Substitutions in a nanobody directed at a Muribaculaceae caspase family protein

The target, a caspase family protein from Muribaculaceae or possibly one domain of it: MSDTFALIIGNNSYFEPFNLNNAIFDAQAIKNVFVNLGYDVVEYYDVDIAHIVEVLRVIKEKIKNYKHFILYYAGHGMECRGINYLPAIDCQLQFADEYSLSHQSIGLNEIMKILNENTEM

The starting binder, a 113-residue nanobody: QVQLQESGGGLVQPGGSLRLSCAASGTIVEDNNVGWYRQAPGKERELVASINSNGVKNYAESVEGRFTISRDNVKNTLYLQMNSLKPEDTAMYYCRDQDNESWGQGTQVTVSS

A model of the two together, with the target as the first chain:
Amino acid sequence: MSDTFALIIGNNSYFEPFNLNNAIFDAQAIKNVFVNLGYDVVEYYDVDIAHIVEVLRVIKEKIKNYKHFILYYAGHGMECRGINYLPAIDCQLQFADEYSLSHQSIGLNEIMKILNENTEM
Amino acid sequence: QVQLQESGGGLVQPGGSLRLSCAASGTIVEDNNVGWYRQAPGKERELVASINSNGVKNYAESVEGRFTISRDNVKNTLYLQMNSLKPEDTAMYYCRDQDNESWGQGTQVTVSS
């Protein structure tokens, strides 16, 4: 059993004009590399707002059982006032602001909080 | 009439830095979705970085962590700070106001050893 858990996210299907063509393909290629390295891999494609909480819960549960965590993300990354967000495919990116991003994205700060809580417990 | 004037391009060695400027008139940079695009010879013009009216920034994956978009709302000017430049960054760089569908004339960036 691997000491490493890898989470793979690839998002293409954002609202126009933000749709992407290759993010899922790139994520799948990296997933195959990690599987061949023997990592325990969980993959999500075209993550929407309704499923953000599930992704975060999976991270929280999985990191308890592994020494190392890797996140691979292919998709739009947004930054506002120093905060990095990984927006869901149904985030309104054209008119995004700090409040909509915090509710419609996976925040990198949220992932880091989960990691810190588990290393300090 | 919208006018966008780029400057700051040049020849630089790999690993070097440049800062591009785009002075705007006839439009307000703060109110619009504005950004930088680039076009290398034989390639299509591609988005490099953008900033919307709410201050939300988006970067192409190829420049993430190396380039920074910003604006000076007093000077009505858009900037692109380019660090850790690579030969692949060689291109003509254009300022764009997406809401007015306006382009600048471009400024050449050449990264060569």
């Amino acid at each position: 059993m691997s000491d490493t858990f890898a989470l793979i996210i690839g998002n293409n299907s954002y609202f126009e004009p933000f749709n992407l063509n290759n993010a899922i393909f790139d994520a799948q290629a990296i997933k195959n590399v990690f599987v061949n390295l023997g990592y325990d891999v969980v993959e999500y494609y075209d993550v929407d707002i309704a499923h953000i909480v599930e992704v975060l819960r999976v991270i929280k549960e999985k990191i308890k059982n592994y020494k190392h965590f890797i996140l691979y993300y292919a998709g739009h990354g947004m930054e506002c006032r120093g905060i990095n967000y990984l927006p869901a495919i149904d985030c309104q990116l054209q008119f995004a602001d700090e409040y909509s991003l915090s509710h419609q994205s996976i925040g990198l700060n949220e992932i880091m909080k989960i990691l810190n809580e588990n290393t300090e417990m | 009439q919208v006018q966008l004037q780029e400057s700051g391009g040049g020849l630089v060695q790999p690993g070097g830095s440049l800062r591009l400027s785009c002075a705007a008139s006839g439009t307000i940079v703060e109110d619009n979705n504005v950004g930088w695009y680039r076009q290398a010879p034989g390639k299509e013009r591609e988005l490099v970085a953008s900033i919307n009216s709410n201050g939300v920034k988006n970067y192409a994956e190829s420049v993430e962590g190396r380039f920074t978009i910003s604006r000076d709302n007093v000077k009505n000017t858009l900037y692109l700070q380019m660090n850790s430049l690579k030969p692949e960054d060689t291109a003509m760089y254009y300022c764009r106001d997406q809401d007015n569908e306006s382009w600048g004339q471009g400024t050449q960036v050449t990264v060569s050893s």

The site comprised target loop residues Pro17, Phe18, His76, Gly77, Arg81 and Leu93 to Asp97, a strand from Met78 to Cys80, and Leu101 in a helix. The starting nanobody met it mainly through CDR2, its second antigen-binding loop. Numbering runs sequentially along each chain and follows no antibody scheme. Every structure and every verdict on binding was a computed prediction, never a measurement. Each mutant was compared with its parent, the best design up to that point.

The first mutant was N52Y+G55S+Y59W, in CDR2. Binder Asn52 had hydrogen-bonded to the backbone of target Ala96, while Gly55 and Tyr59 only grazed target Glu79 and Gly77, respectively. The modelled interface deteriorated, and the mutant could not be placed reliably. A bulky ring may have been a poor replacement for the small amide at 52, but the substitutions were not separated.

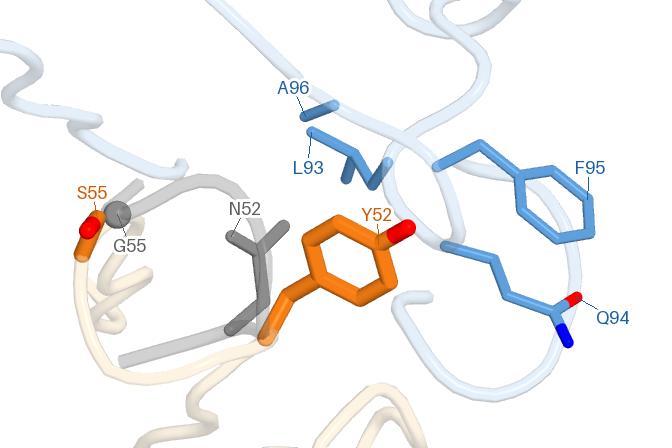
N52Y and G55S near target Leu93 to Ala96, with old side chains in gray, new ones in orange and target residues in blue. In every panel, a dashed line is a polar contact in that particular model; a bond that most other predictions lack is treated as absent in the text.

G55K alone put a long, positive side chain where the binder's glycine had brushed target Glu79. It was predicted to be harmful. No dependable pose emerged, so contacts could not explain the loss; perhaps this part of the loop accommodated lysine poorly.

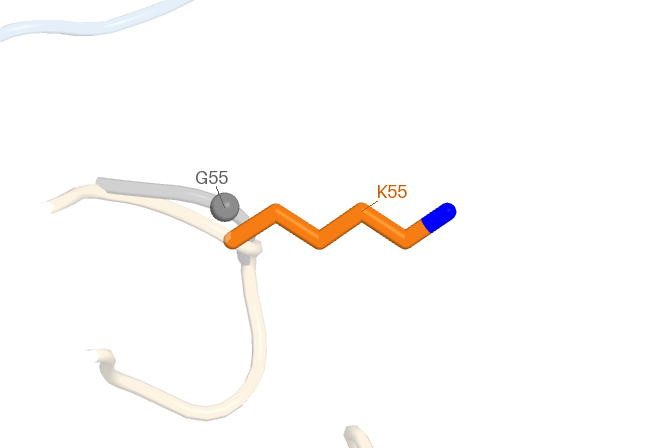
G55K, with no target residue near enough to draw.

N54E changed a CDR2 asparagine that hydrogen-bonded to the backbone of target Phe95 and Ala96 and rested against Asp97. By the score the mutant was inferior, and its position was uncertain. Glutamate cannot donate hydrogen bonds as an amide does, and its charge may have been repelled by target Asp97.

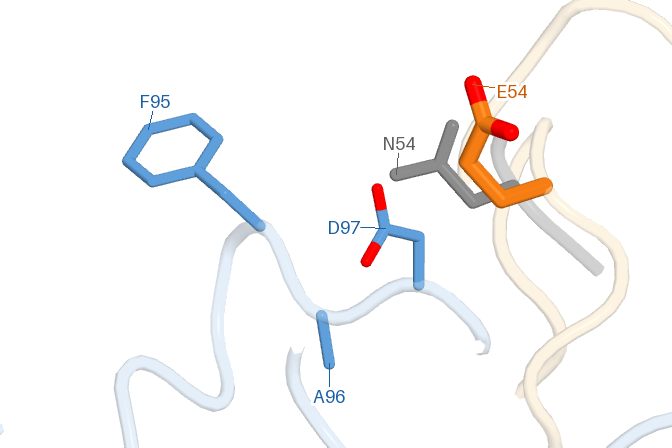
N54E with target Phe95, Ala96 and Asp97.

N54D replaced the same asparagine, beside target Phe95 to Asp97, with an acid of nearly identical shape. The modelled interface deteriorated here too, leaving no trustworthy pose. Since both acids fared poorly, the charge or the missing donor was a likelier cause than length.

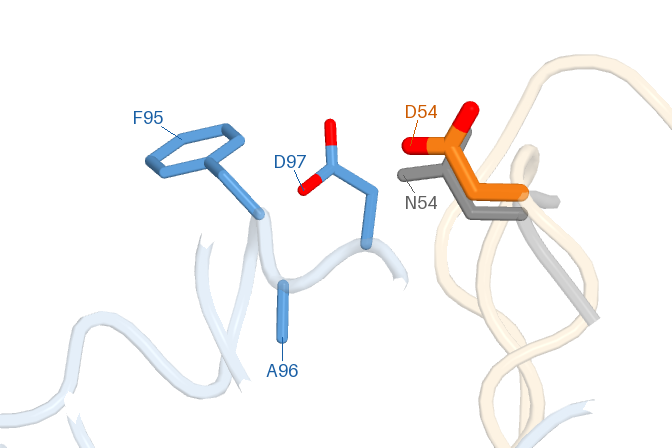
N54D with target Phe95, Ala96 and Asp97.

N52R+V56L altered the binder asparagine bonded to target Ala96 and a CDR2 valine nestled among target Met78, Cys80, Ala96, Asp97 and Leu101. The pair was predicted to be harmful, so the starting design remained the parent. No convincing complex formed in the model, and either larger side chain might have crowded the site.

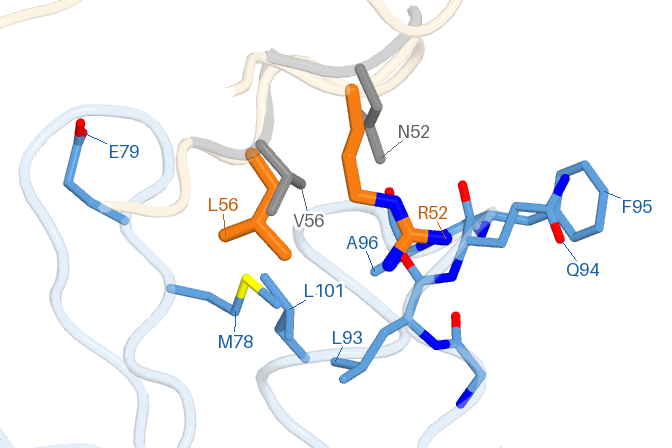
V56L and N52R overlaid on the parent's pose, with target Met78, Glu79, Gln92 to Ala96 and Leu101.

G55D+K57R changed the binder glycine near target Glu79 and a CDR2 lysine whose backbone hydrogen-bonded to that glutamate's backbone. The modelled interface improved, and this mutant became the parent. Arg57 kept the backbone bond and added a salt bridge to target Glu79, whereas Asp55 only skimmed target Glu79 and Cys80. The charge pairing was a plausible reason, although neither substitution was tested alone.

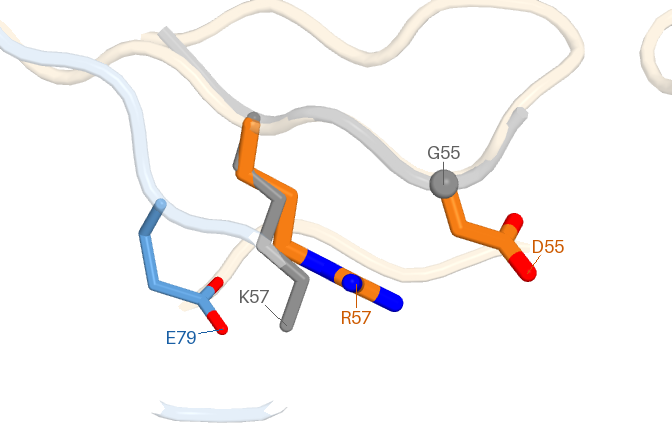
K57R and G55D with target Glu79.

D55S+D99R replaced two binder aspartates, one lightly touching target Glu79 and Cys80, the other in CDR3 at the edge of target Gln94. The mutant was inferior by the score. Ser55 kept the same faint contacts, and Arg99 found no lasting partner. These small differences did not clearly explain the result.

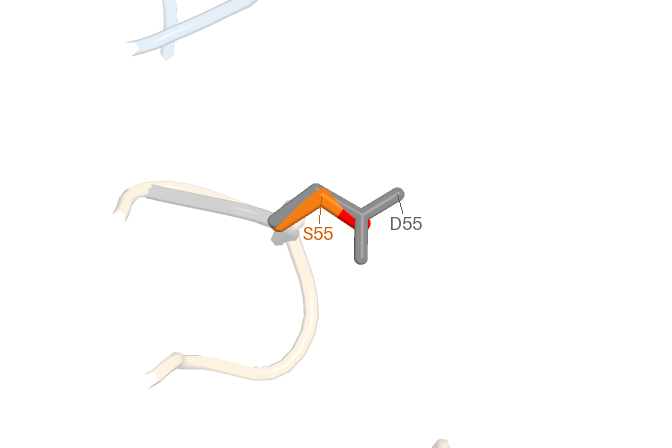
D55S, with no target residue within drawing range.

R57I+Y59F+D99L made three binder positions more hydrophobic. Arg57 had formed the salt bridge with target Glu79, while Tyr59 and Asp99 had marginal contact with target Gly77 and Gln94. The modelled interface deteriorated sharply, and no reliable placement was found. Isoleucine cannot pair with a carboxylate, which made position 57 a reasonable suspect, though an unproven one.

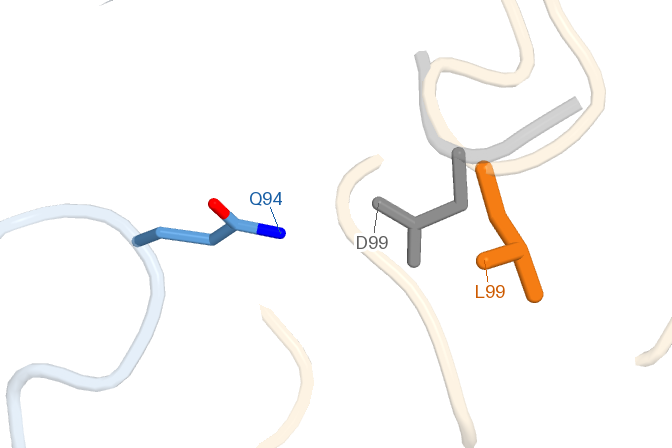
D99L overlaid on the parent's pose, with target Gln94.

N33A+V56S+N58L spanned CDR1 and CDR2. Binder Asn33 had grazed target Gln94, Val56 had sat between the target strand and the Ala96 loop, and Asn58 had leaned on target Met78. The mutant was far superior by the score and became the parent. Ala33 still only grazed Gln94. Ser56 stayed against Met78 and hydrogen-bonded to the backbone of target Ala96, and Leu58 lay across target Phe18, His76 and Met78.

Neighbours adjusted as well. Binder framework residue Leu47 met target Phe18, binder Asn52 bonded to the backbone of target Leu93, and binder Asn54 traded its bond to target Ala96 for further bonding to the Phe95 backbone. Probably the small hydroxyl suited the exposed backbone while leucine covered a largely nonpolar patch.

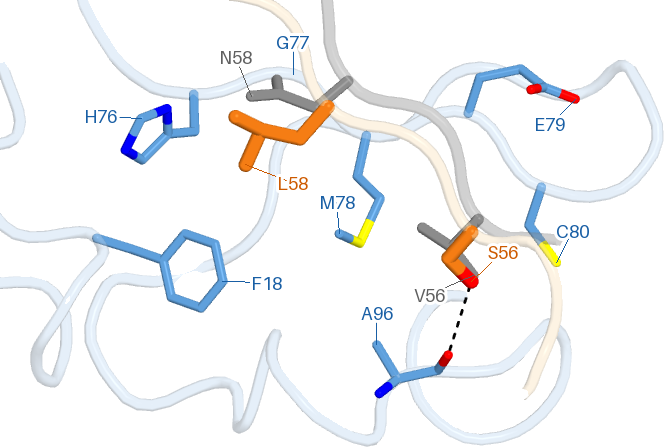
V56S and N58L with target Phe18, His76 to Cys80 and Ala96.

In A33V+S50D+D99N, the binder's Ala33 and CDR2 Ser50 had lightly touched target Gln94 and Phe18, respectively, and Asp99 by now hydrogen-bonded to Gln94. The combination was predicted to be very harmful, and the pose became uncertain. A charge beside the nonpolar Phe18 may have been costly, but the other substitutions could also have contributed.

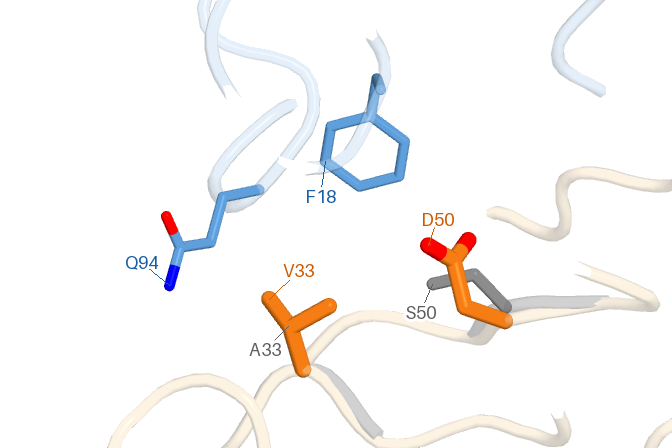
A33V and S50D overlaid on the parent's pose, with target Phe18 and Gln94.

N54F+R57D+L58F changed the binder residues that bonded to the target's Phe95 backbone, paired with its Glu79 and covered its Phe18 patch. This mutant was far inferior by the score, with no credible pose. It removed a donor at 54, set an acid opposite an acid at 57 and added bulk at 58, any of which could have mattered.

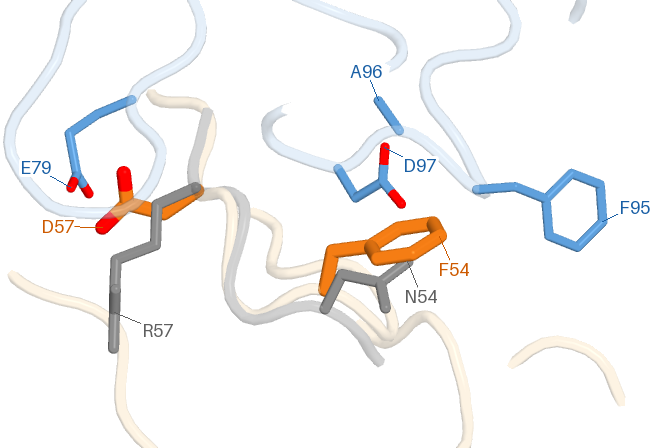
N54F and R57D overlaid on the parent's pose, with target Glu79 and Phe95 to Asp97.

S56P replaced the binder serine that touched target Met78 and bonded to the Ala96 backbone. The modelled interface deteriorated greatly, and the nanobody had no well-defined placement. Proline lacks both the hydroxyl and a backbone NH, and its ring may also have distorted CDR2.

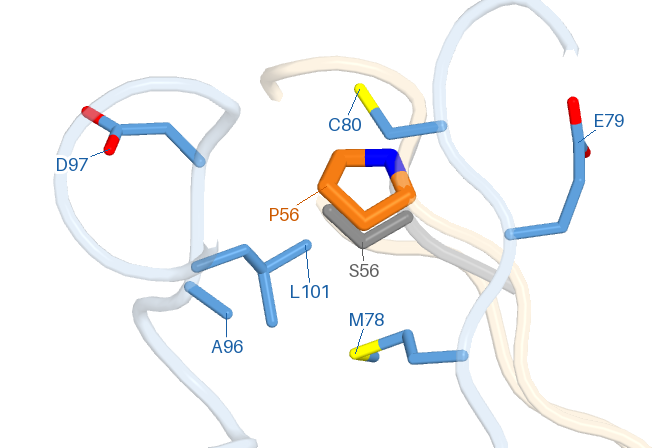
S56P with target Met78 to Cys80, Ala96, Asp97 and Leu101.

R96L changed a CDR3 arginine that just reached target Pro17. It was predicted to be harmless but no real gain, so the parent was kept. Leu96 made no persistent target contact, consistent with a peripheral position.

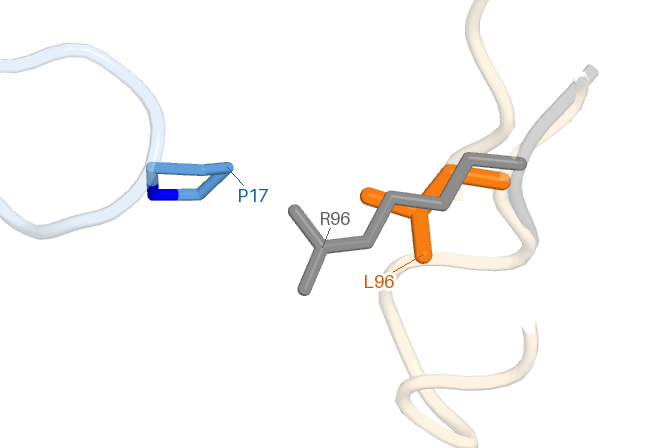
R96L with target Pro17.

S56Y put a large aromatic side chain in place of the binder serine adjoining target Met78 and Ala96. By the score, the mutant was far inferior. Tyr56 contacted target Met78, Cys80, Tyr85, Asp97, Glu98 and Leu101 and bonded to the backbone of Glu98 instead of Ala96. Binder Asn54 also gave up a bond to target Phe95 for one to Ala96. Broader contact apparently did not make up for the altered hydrogen bonding.

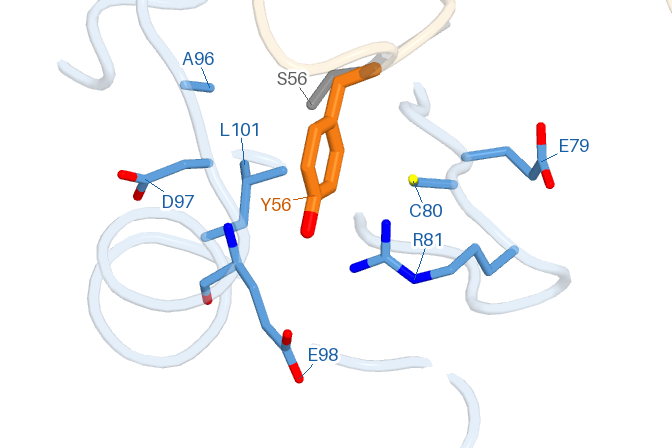
S56Y with target Glu79 to Arg81, Ala96 to Glu98 and Leu101.

S56V+R57K restored two starting residues, where binder Ser56 had bonded to target Ala96 and Arg57 had paired with target Glu79. The reversion was predicted to be strongly harmful. Lys57 kept both the backbone bond and the salt bridge, while Val56 regained its wide packing without the serine's hydrogen bond. Binder Asn52 shifted a backbone bond from target Leu93 to Gln94, and Asn54 shifted one from Phe95 to Ala96. With the contacts at 57 preserved, losing serine was the likelier cause, in line with the proline and tyrosine mutants.

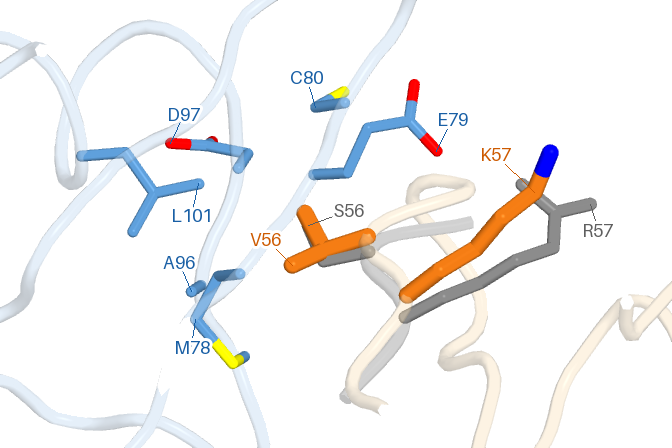
S56V and R57K with target Met78 to Cys80, Ala96, Asp97 and Leu101.

Q98I replaced a CDR3 glutamine that lay against target Pro17. The modelled interface improved, and the substitution was carried forward. Ile98 contacted both Pro17 and Gln94 of the target, and binder Asn52 gained a bond to the Gln94 backbone. The branched, nonpolar side chain probably fitted between the two target loops better than the flexible amide had.

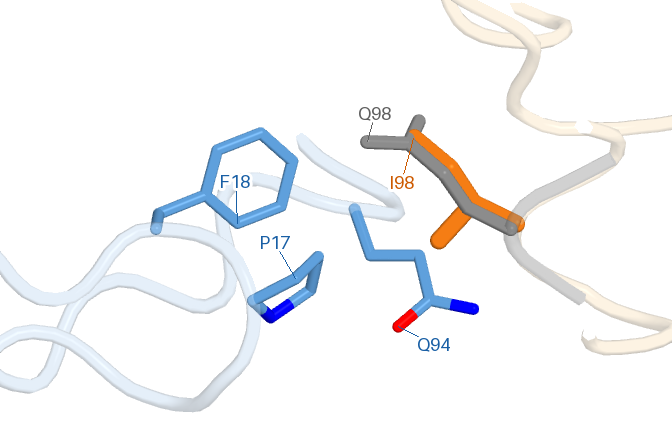
Q98I with target Pro17, Phe18 and Gln94.

R57G+I98W exchanged the binder arginine paired with target Glu79 and the isoleucine between target Pro17 and Gln94. A large deterioration of the modelled interface followed, with no secure pose. Glycine cannot form the salt bridge and tryptophan may have been too bulky, but their shares could not be told apart.

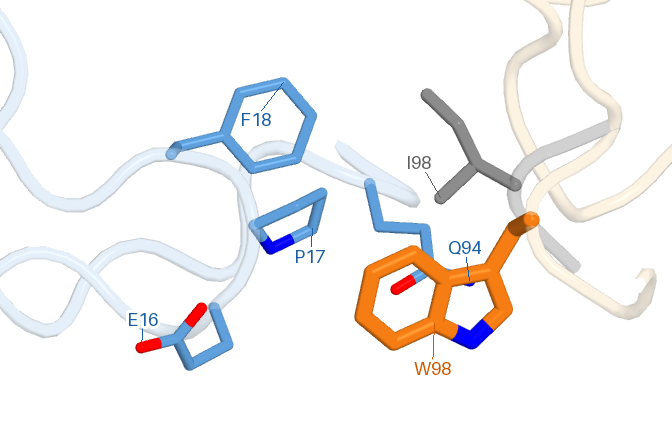
I98W overlaid on the parent's pose, with target Glu16, Pro17, Phe18 and Gln94.

The best design overall was therefore N33A+G55D+V56S+K57R+N58L+Q98I. It was far superior to the start by the score, and its interface was predicted with confidence.

Its sequence: QVQLQESGGGLVQPGGSLRLSCAASGTIVEDNAVGWYRQAPGKERELVASINSNDSRLYAESVEGRFTISRDNVKNTLYLQMNSLKPEDTAMYYCRDIDNESWGQGTQVTVSS

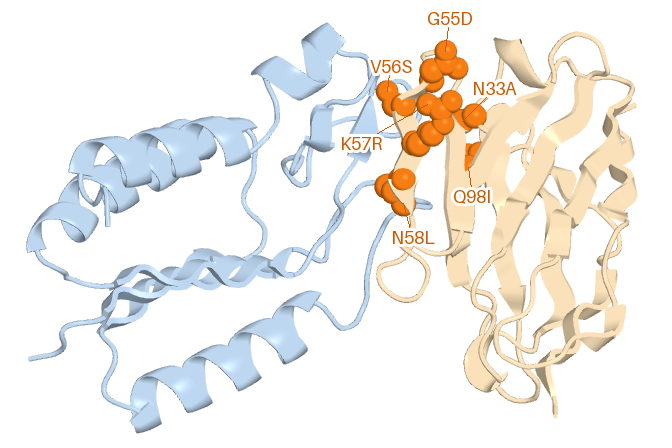
The whole final complex, with the target in pale blue, the binder in pale orange and side chains that differ from the start as orange spheres.

Against this target, the predictions favored an interface carried by CDR2, with small polar side chains facing the target's backbone from Leu93 to Ala96. Binder Asn52, Asn54 and Ser56 filled that role, and single substitutions supported the choices at 54 and 56. They also favored a positive residue at 57, arginine in the best design, to pair with target Glu79, and leucine at 58 on the target's Phe18, His76 and Met78 patch, with framework Leu47 alongside. In CDR3, the preferred arrangement had a medium-sized hydrophobic residue, Ile98, against target Pro17 and Gln94, and Asp99 hydrogen-bonded to Gln94. Binder Ala33 and Asp55 were carried along without being tested alone.

The predictions disfavored acids at binder position 54, lysine at 55, and proline, tyrosine and probably valine at 56. On the weaker evidence of combined substitutions, they also disfavored losing the positive charge at 57, an acid at 50, replacing Asp99, and bulky residues at 52, 58 or 98. At position 56 especially, a well-placed hydrogen bond appeared to count for more than touching a larger part of the target.